Side-chain changes in a minibinder against a CII phage-related protein

The target is a CII phage-related protein from Idiomarina loihiensis, possibly a single domain of it. All structures here, and all shifts in binding, are predictions rather than measurements.

Target sequence: MLRDIDIRQSLIEHLTTRFKSEYKLVEELSISDKRARADVVVLAKSLFNYEIKSDVDSLSRFTTQMFFYDRVFERNFIVTTDKHLAKAIELLPSHWGLLSASPNRQGSVKIKTIKAAKMSPHWEPATALFTLWKSELIDIYEELKLTGPTKSLSREQLIEEISTSSKRGLKQSFKKALTTRDFTSSLRK

Starting binder, 66 residues: MEFIFPDFPFIIIDDSDDSEVRKISYESVENALELLKKIKSKKFKKALLKFLGFTKKKGVWYLYIR

Predicted structure:
């Protein structure tokens, strides 16, 4: 029986040995105003998300989770076991990827890439921006050259103005804000 | 970049600008080929190819890496 921690340790090792370009690996990233929490995220040129479904997990909340992940991350994967493989294949949208987790003889977990993820077709500023701190939103506001009294605008007002601005490069500014964030003090919960 | 595997007619069209995405995609293809060798049912093979993102056009299976 594979539990979350067993899969998670091997997944992180798999990812850190494979990524050659600059990246940050973050666990338990709250997104969209805490409406979802991503298990393992790799912030690189693309935003990668890896959702773990262990032997002890149910898939009951997965559809709701996918809704938020698709609107924030670019490449989304389920990481799961033989127990859930058939159901995962049935449930997954065509753009989601799949990693398998299986026990080896030495008691560790082997991670295999079964299906690569395509770019999410659902990225959406009205959902994604709620992942950011107010200070990050102010940085985006200024980078996009929007004019307004940023110190007096609420976080929600900033998000609404940025979202409705229709400025080119908003997704890239979002990605820059998230990849620039300092995770060292709250990392690895 | 297009690749043709010798055992059956499919083509990979690599249109990605992210080297990590490209690497992941080729790994999935390698693992898929290994799995396809173990499947005897033609119906099951077709279902697996569609699941992996392959599409069939004029008798040839294509995979786009984007």
């Amino acid at each position: 029986m594979l539990r979350d921690i067993d899969i998670r340790q091997s997944l992180i090792e798999h990812l850190t040995t494979r990524f050659k370009s600059e990246y940050k690996l973050v666990e338990e990233l709250s997104i969209s105003d805490k409406r979802a929490r991503a298990d393992v995220v790799v912030l690189a040129k693309s935003l990668f998300n890896y959702e773990i479904k262990s032997d002890v997990d149910s898939l009951s909340r997965f559809t709701t989770q996918m809704f938020f992940y698709d609107r924030v991350f670019e490449r989304n994967f389920i990481v799961t076991t033989d127990k859930h493989l058939a159901k995962a294949i049935e449930l997954l949208p065509s753009h989601w990827g799949l990693l398998s987790a299986s026990p080896n003889r030495q008691g560790s977990v082997k991670i295999k890439t079964i299906k690569a993820a395509k770019m999410s077709p659902h990225w959406e500023p009205a959902t994604a921006l709620f992942t950011l701190w107010k200070s990050e939103l102010i940085d985006i506001y200024e980078e996009l050259k929007l004019t307004g009294p940023t110190k007096s605008l609420s976080r929600e007002q900033l998000i609404e103005e940025i979202s409705t601005s229709s400025k080119r490069g908003l997704k890239q500014s979002f990605k820059k804000a998230l990849t620039t964030r300092d995770f060292t003090s709250s990392l690895r919960k | 970049m297009e690749f043709i595997f010798p055992d059956f007619p499919f083509i990979i069209i690599d249109d990605s600008d992210d080297s990590e995405v490209r690497k992941i995609s080729y790994e999935s293809v390698e693992n898929a080929l290994e799995l396809l060798k173990k499947i005897k049912s033609k119906k099951f093979k077709k279902a697996l190819l569609k699941f992996l993102g392959f599409t069939k056009k004029k008798g040839v299976w294509y995979l786009y890496i984007r």

The binder's first helix lies across target strands, resting Val21 and Ile24 on a patch around target Phe48, with Glu20 and Glu27 making polar contacts on either side. The preceding loop meets target Lys45 and Ser46. From the second helix, binder Phe51 reaches target Ile89, Leu98 and Lys115, while the terminal Arg66 hydrogen-bonds through its backbone to target Arg75. Each trial starts from the best design so far, and changes are carried forward only where stated.

1. The change p.Glu27Asp shortens a first-helix residue that forms a salt bridge with target Arg18 and both hydrogen-bonds to and packs against target Thr113. Predictions suggest it may render the binder less potent than the starting design. Asp27 keeps the bridge but loses Thr113, a plausible cost of shorter reach in this setting.

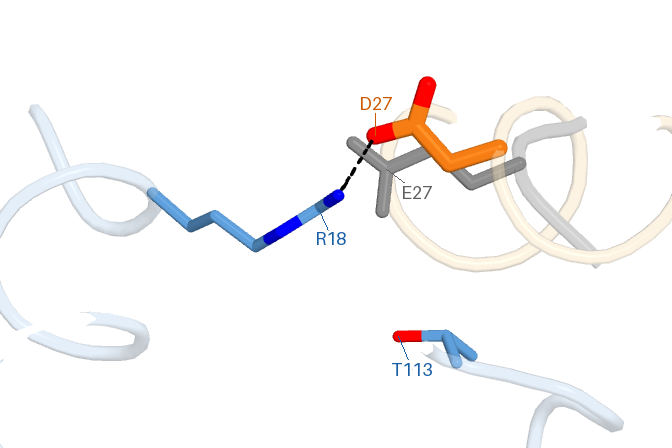
The p.Glu27Asp site with target Arg18 and Thr113, showing the old side chain in gray, the new in orange and target residues in blue. Here and below, any dashes link polar atoms that lie close in one sampled model; the discussion ignores those that don't recur across predictions.

2. In p.Val21Asp + p.Arg66Gln, the valine packs against target Phe48 and Arg75, and the arginine's backbone bonds to Arg75. Compared with the best design so far, this binder shows a loss of predicted affinity. Neither replacement holds a steady contact, the pose shifts, and the loop leaves target Lys45 and Ser46. A charge may suit the aromatic patch poorly, though neither change is isolated.

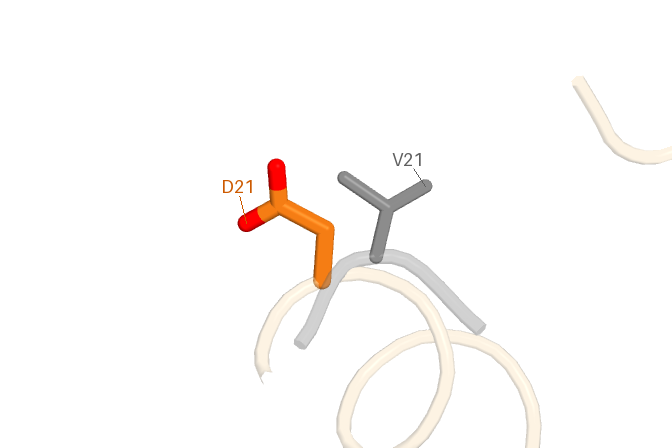
The p.Val21Asp site, with the old binder laid onto the new pose and no target residue near enough to draw.

3. The pair p.Lys23Gln + p.Val29Ile alters a lysine bonded to the backbone of target Arg18 and a valine without steady target contact. With both, the binder likely ranks below the best design so far in modelled binding. Neither new residue engages the target, and binder Glu27 loses its bond to target Thr113. Loosened first-helix contacts may be responsible.

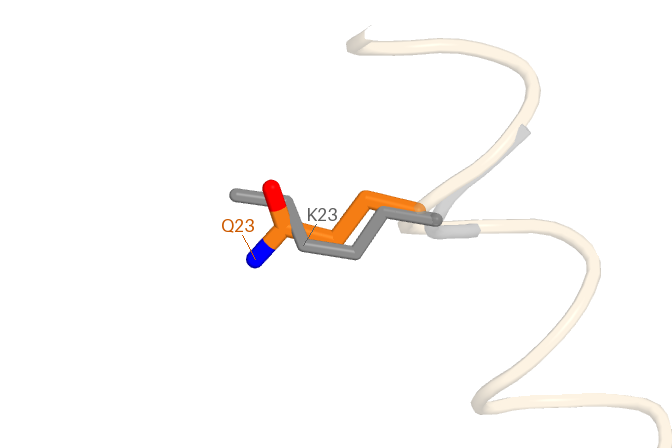
The p.Lys23Gln site, with the old binder laid onto the new pose and no target residue within drawing range.

4. Two acids become amides in p.Asp18Asn + p.Glu20Gln. Asp18 packs against target Lys45 and bonds to Ser46; Glu20 rests on target Phe19 and bonds to Lys20 and Ser21. If both changes are made, the binder is expected to bind far worse. No reliable pose emerges. Since the shapes hardly change, negative charge may matter beside these target lysines.

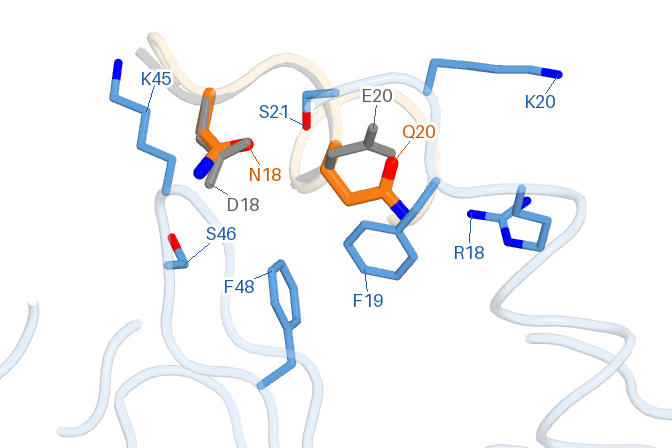
The p.Asp18Asn + p.Glu20Gln variant laid onto the earlier pose, near target Phe19, Lys20, Ser21, Lys45 and Ser46.

5. The change p.Glu20Asp shortens that same glutamate, at the start of the first helix, while preserving its charge. It may render the binder more potent in predicted binding, and is carried forward. Asp20 gives up the bonds to the target backbone but retains target Phe19 and Ser21 and adds packing against Phe48. The shorter acid apparently fits more snugly.

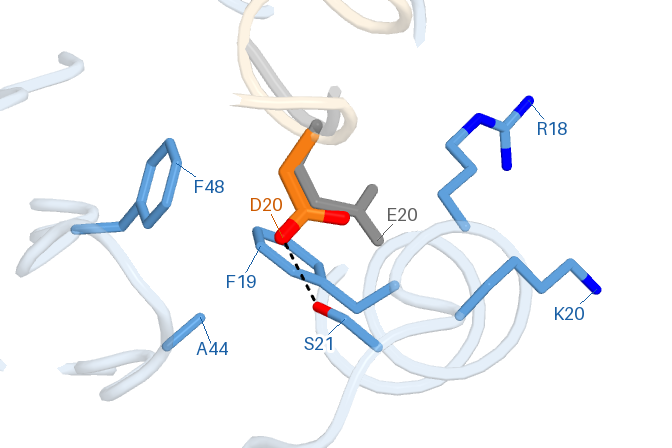
The p.Glu20Asp site with target Phe19, Ser21 and Phe48.

6. In p.Asp18Trp, a large aromatic replaces the loop acid that meets target Lys45 and Ser46. Compared with the best design so far, the binder shows a large loss of computed affinity. The complex cannot be placed with confidence. This polar site probably prefers a small, charged hydrogen-bond acceptor.

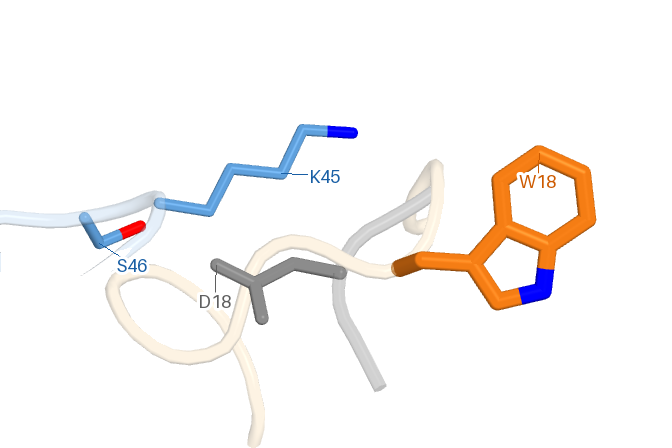
The p.Asp18Trp variant laid onto the earlier pose, beside target Lys45 and Ser46.

7. The pair p.Glu27Gln + p.Phe51Tyr alters the partner of target Arg18 and Thr113, and the ring lying against target Ile89, Leu98 and Lys115. With these, the binder likely ranks far below the best design so far in predicted binding. No dependable pose is found. Either neutralizing the salt bridge or placing a hydroxyl among nonpolar side chains could be the cause.

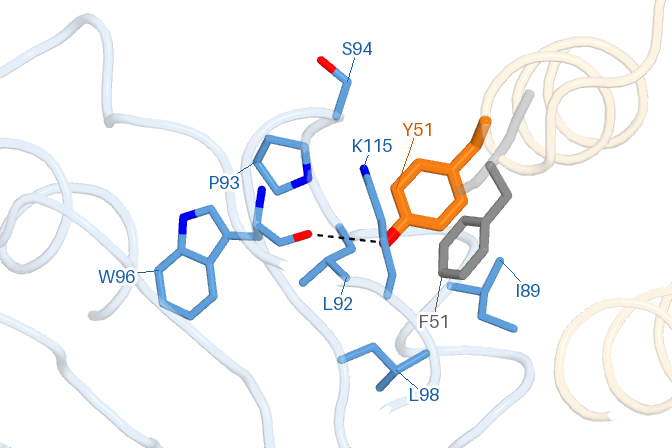
The p.Phe51Tyr site with target Ile89, Leu92, Leu98 and Lys115.

8. In p.Ser25Gly + p.Arg66Asp, the serine only grazes target Ala116, and the arginine bonds through its backbone to target Arg75. If both are made, the binder is predicted to bind better, and they are kept. Gly25 still grazes Ala116. Asp66 keeps the backbone bond and adds a salt bridge to target Lys118, which also bonds to the backbone of binder Tyr64. Charge complementarity is a likely reason, although the glycine may contribute.

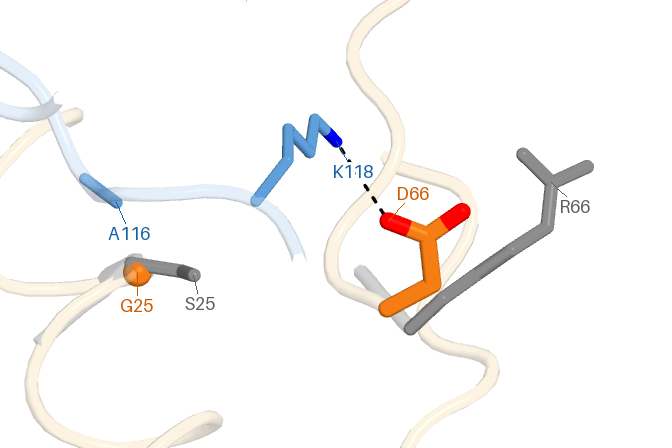
The p.Ser25Gly + p.Arg66Asp sites with target Ala116 and Lys118.

9. The pair p.Asp18His + p.Asp20Met replaces the acids bonded to target Ser46 and Ser21, respectively. It may render the binder far less potent, by prediction, than the best design so far. His18 still packs against target Lys45 and Met20 against Phe19, but both serine bonds vanish, as does position 20's contact with Phe48. Packing alone seems a poor substitute for these acids.

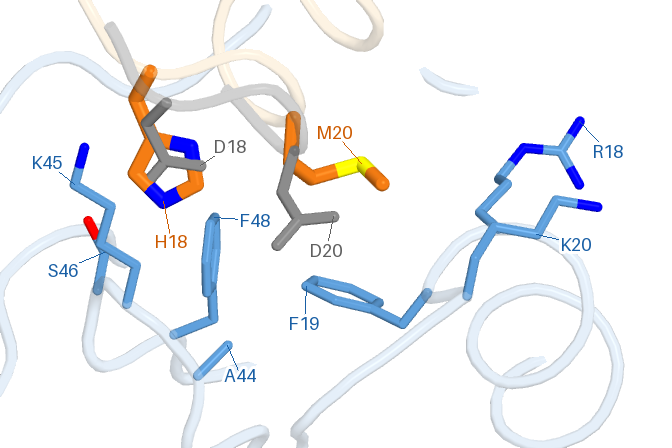
The p.Asp18His + p.Asp20Met sites with target Phe19, Lys45, Ser46 and Phe48.

10. The set p.Lys23Gln + p.Glu27Asp + p.Ser28Ala + p.Ala32Leu lies along the first helix. Lys23 and Glu27 contact target Arg18, Glu27 also bonds to Thr113, Ser28 rests on target Lys115, and Ala32 has no steady partner. Compared with the best design so far, the binder shows a gain in predicted affinity, and all four are kept. Asp27 retains the salt bridge and packs against Thr113, Gln23 and Ala28 only brush the target, and Leu32 stays clear. These contacts do not explain the gain. Two of the changes appeared in weaker variants earlier, so context evidently matters.

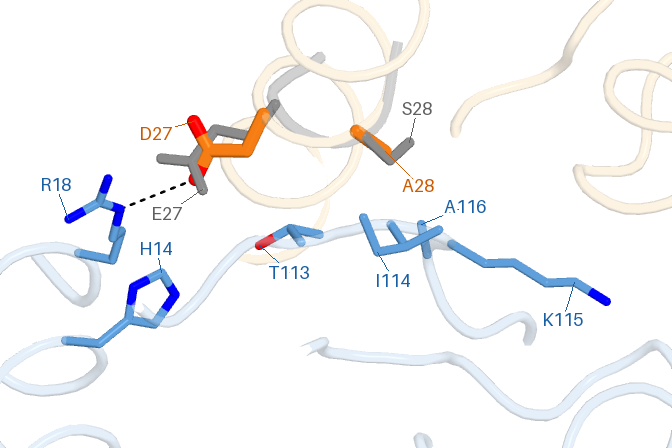
The p.Glu27Asp + p.Ser28Ala sites with target Arg18, Thr113, Ile114 and Lys115.

11. In p.Gly25Met + p.Leu52Asp, the glycine skims target Ala116, and the second-helix leucine packs against target Ile114 and Lys115. With these, the binder likely ranks below the best design so far in computed binding. Met25 packs against Ala116, but Asp52 loses Ile114, and binder Tyr64 and Asp66 release target Lys118. Either bulk at 25 or charge at 52 may disturb the fit.

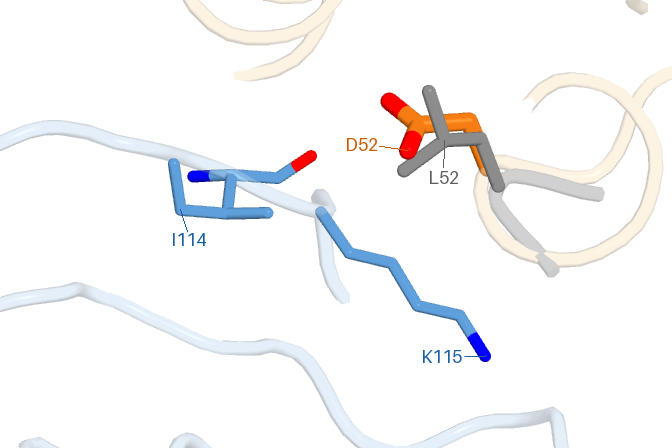
The p.Leu52Asp site with target Ile114 and Lys115.

12. The set p.Asp18Leu + p.Ile24Leu + p.Phe51Leu + p.Tyr64Ala alters residues touching, in turn, target Lys45 and Ser46; Phe48, Phe77 and Ala116; Ile89, Leu98 and Lys115; and Lys118. If all are made, the binder is expected to bind far worse. No convincing pose results. Losing Asp18 might suffice, so little can be inferred about the others.

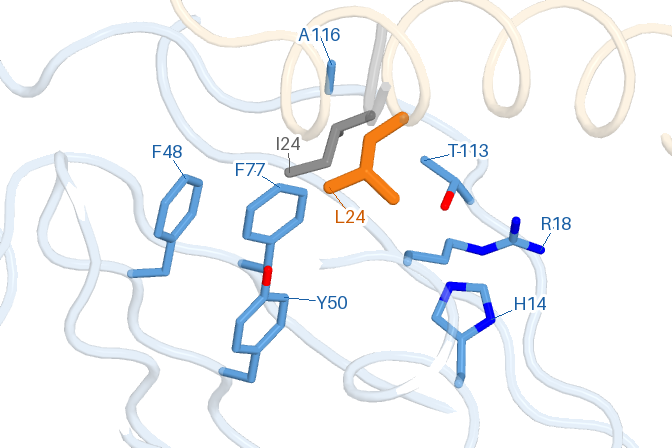
The p.Ile24Leu site with target Phe48, Phe77 and Ala116.

13. The change p.Asp66Phe replaces the terminal acid that meets target Arg75 and Lys118. It may render the binder far less potent in modelled binding. Phe66 preserves the backbone bond to Arg75, but the salt bridge disappears, along with binder Tyr64's bond to Lys118. This single change supports a role for the acidic side chain.

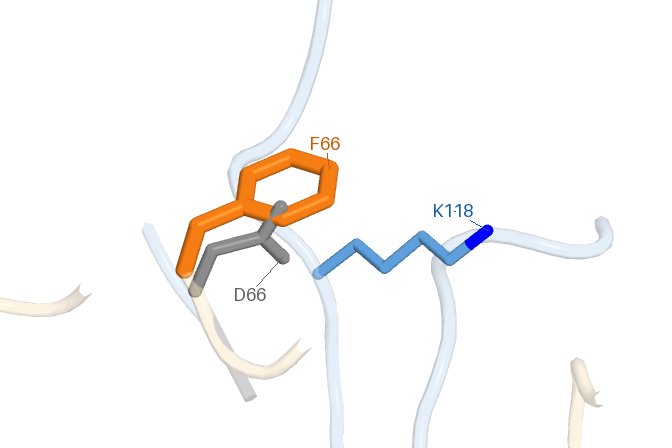
The p.Asp66Phe site with target Lys118.

14. In p.Ser19Val + p.Leu52Phe, the serine lightly touches target Ser21, and the leucine rests on target Ile114 and Lys115. Compared with the best design so far, the binder shows a loss of expected affinity. Val19 packs against target Lys20 and Ser21, but binder Asp17 loses its backbone bond to target Lys45, and Phe52 keeps only Ile114. Either larger side chain may displace its neighbors.

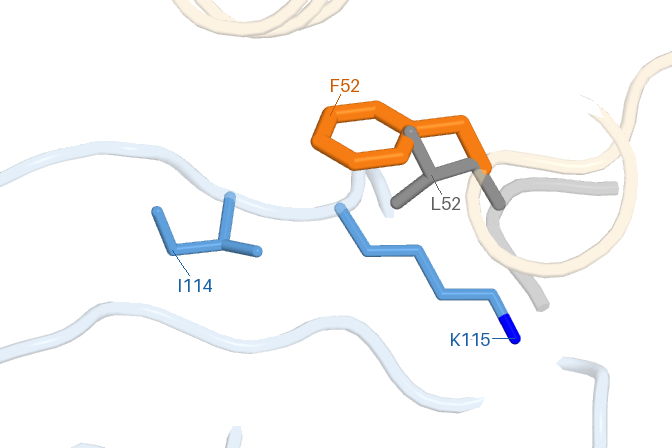
The p.Leu52Phe site with target Ile114 and Lys115.

15. The pair p.Ile24Ala + p.Leu52Phe combines the same leucine change with trimming the isoleucine seated on target Phe48, Phe77 and Ala116. With these, the binder likely ranks far below the best design so far in predicted binding. Ala24 loses Phe48 and scarcely reaches the others, while binder Phe51 loses its backbone bond to target Lys115. The steeper fall than in trial 14 suggests an underfilled hydrophobic patch.

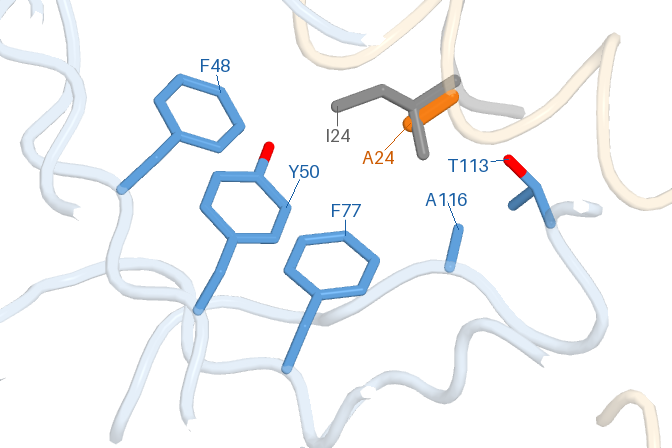
The p.Ile24Ala site with target Phe48, Phe77, Thr113 and Ala116.

16. The set p.Asp17Arg + p.Ser19Thr + p.Gly25Tyr + p.Ala28Ser changes an acid paired with target Lys45 and three small residues grazing target Ser21, Ala116 and the Thr113 region. If these are made, the binder is predicted to bind worse. Tyr25 and Ser28 gain packing and Thr19 has no steady contact, while Arg17 keeps the backbone bond but loses the salt bridge. Like charges or crowding may outweigh the added contact.

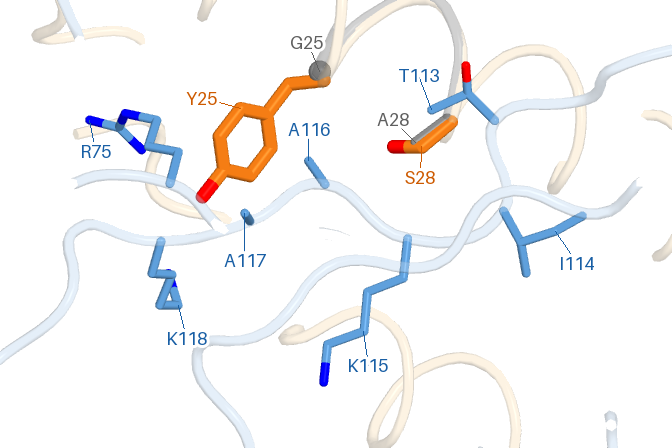
The p.Gly25Tyr + p.Ala28Ser sites with target Thr113, Lys115 and Ala116.

17. In p.Pro9Lys + p.Leu52Val, the proline sits in a strand without steady target contact, and the leucine packs against target Ile114 and Lys115. The pair may render the binder more potent in computed binding, and is carried forward. Lys9 makes no steady contact and Val52 only brushes its partners, but binder Phe51 gains target Leu92, and binder Asn31 gains target Lys112. A smaller neighbor may let Phe51 settle, though position 9 could act through the fold.

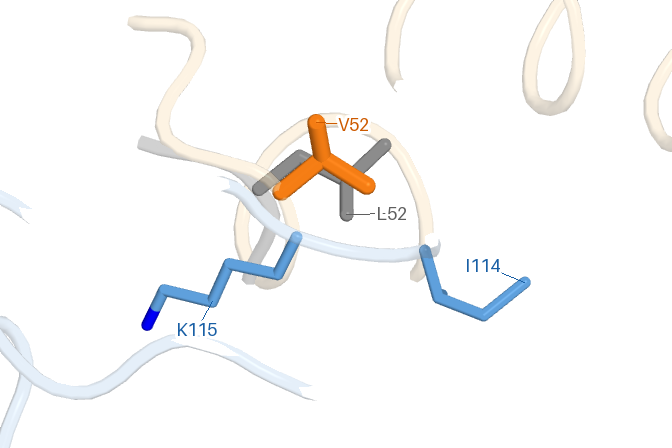
The p.Leu52Val site with target Ile114 and Lys115.

18. The pair p.Lys43Glu + p.Lys50Arg changes two second-helix lysines without steady target contacts. Compared with the best design so far, the binder shows essentially no change in predicted affinity, and the pair is not kept. Both replacements also stay clear of the target, which probably explains the tolerance.

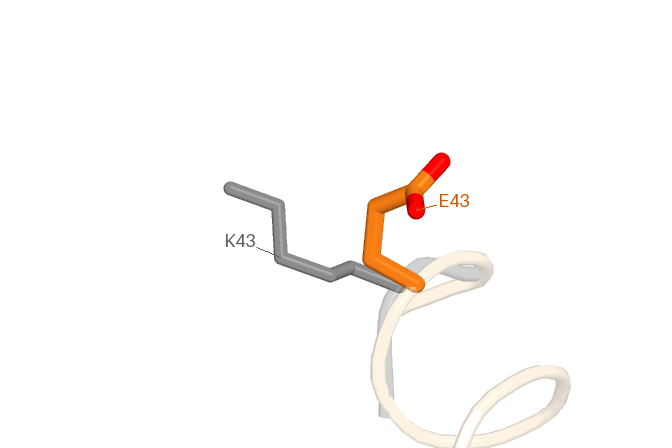
The p.Lys43Glu site, with no target residue near enough to draw.

The best design overall comes from trial 17 and carries p.Pro9Lys + p.Glu20Asp + p.Lys23Gln + p.Ser25Gly + p.Glu27Asp + p.Ser28Ala + p.Ala32Leu + p.Leu52Val + p.Arg66Asp. It is predicted to bind far better than the start, with a confidently modelled interface.

Final binder: MEFIFPDFKFIIIDDSDDSDVRQIGYDAVENLLELLKKIKSKKFKKALLKFVGFTKKKGVWYLYID

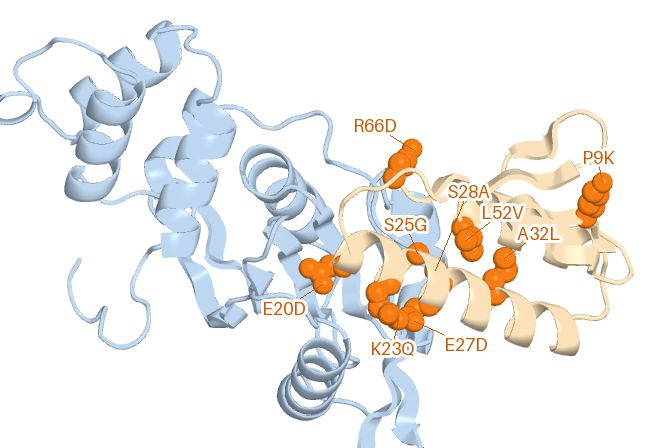
The final complex, with the target pale blue, the binder pale orange and side chains that differ from the start as orange spheres.

For this target, the predictions favor hydrophobic anchors flanked by acids. Binder Ile24 covers target Phe48, Phe77 and Ala116, with Val21 alongside on target Arg75, and binder Phe51 fills the site at target Ile89, Leu92, Leu98 and Lys115. Binder Asp17 and Asp18 meet target Lys45 and Ser46, Asp20 meets Ser21, Asp27 pairs with Arg18, and Asp66 with Lys118. Binder Asn31 and Tyr64 add hydrogen bonds involving the backbone. Single changes support the aspartates at 18, 20 and 66 most directly.

With less certainty, since the evidence comes from combined changes, the predictions favor small residues at binder positions 25 and 28 and a compact nonpolar one at 52. They weigh against removing the interface acids, trimming Ile24, replacing Phe51, or adding bulk merely to gain contact.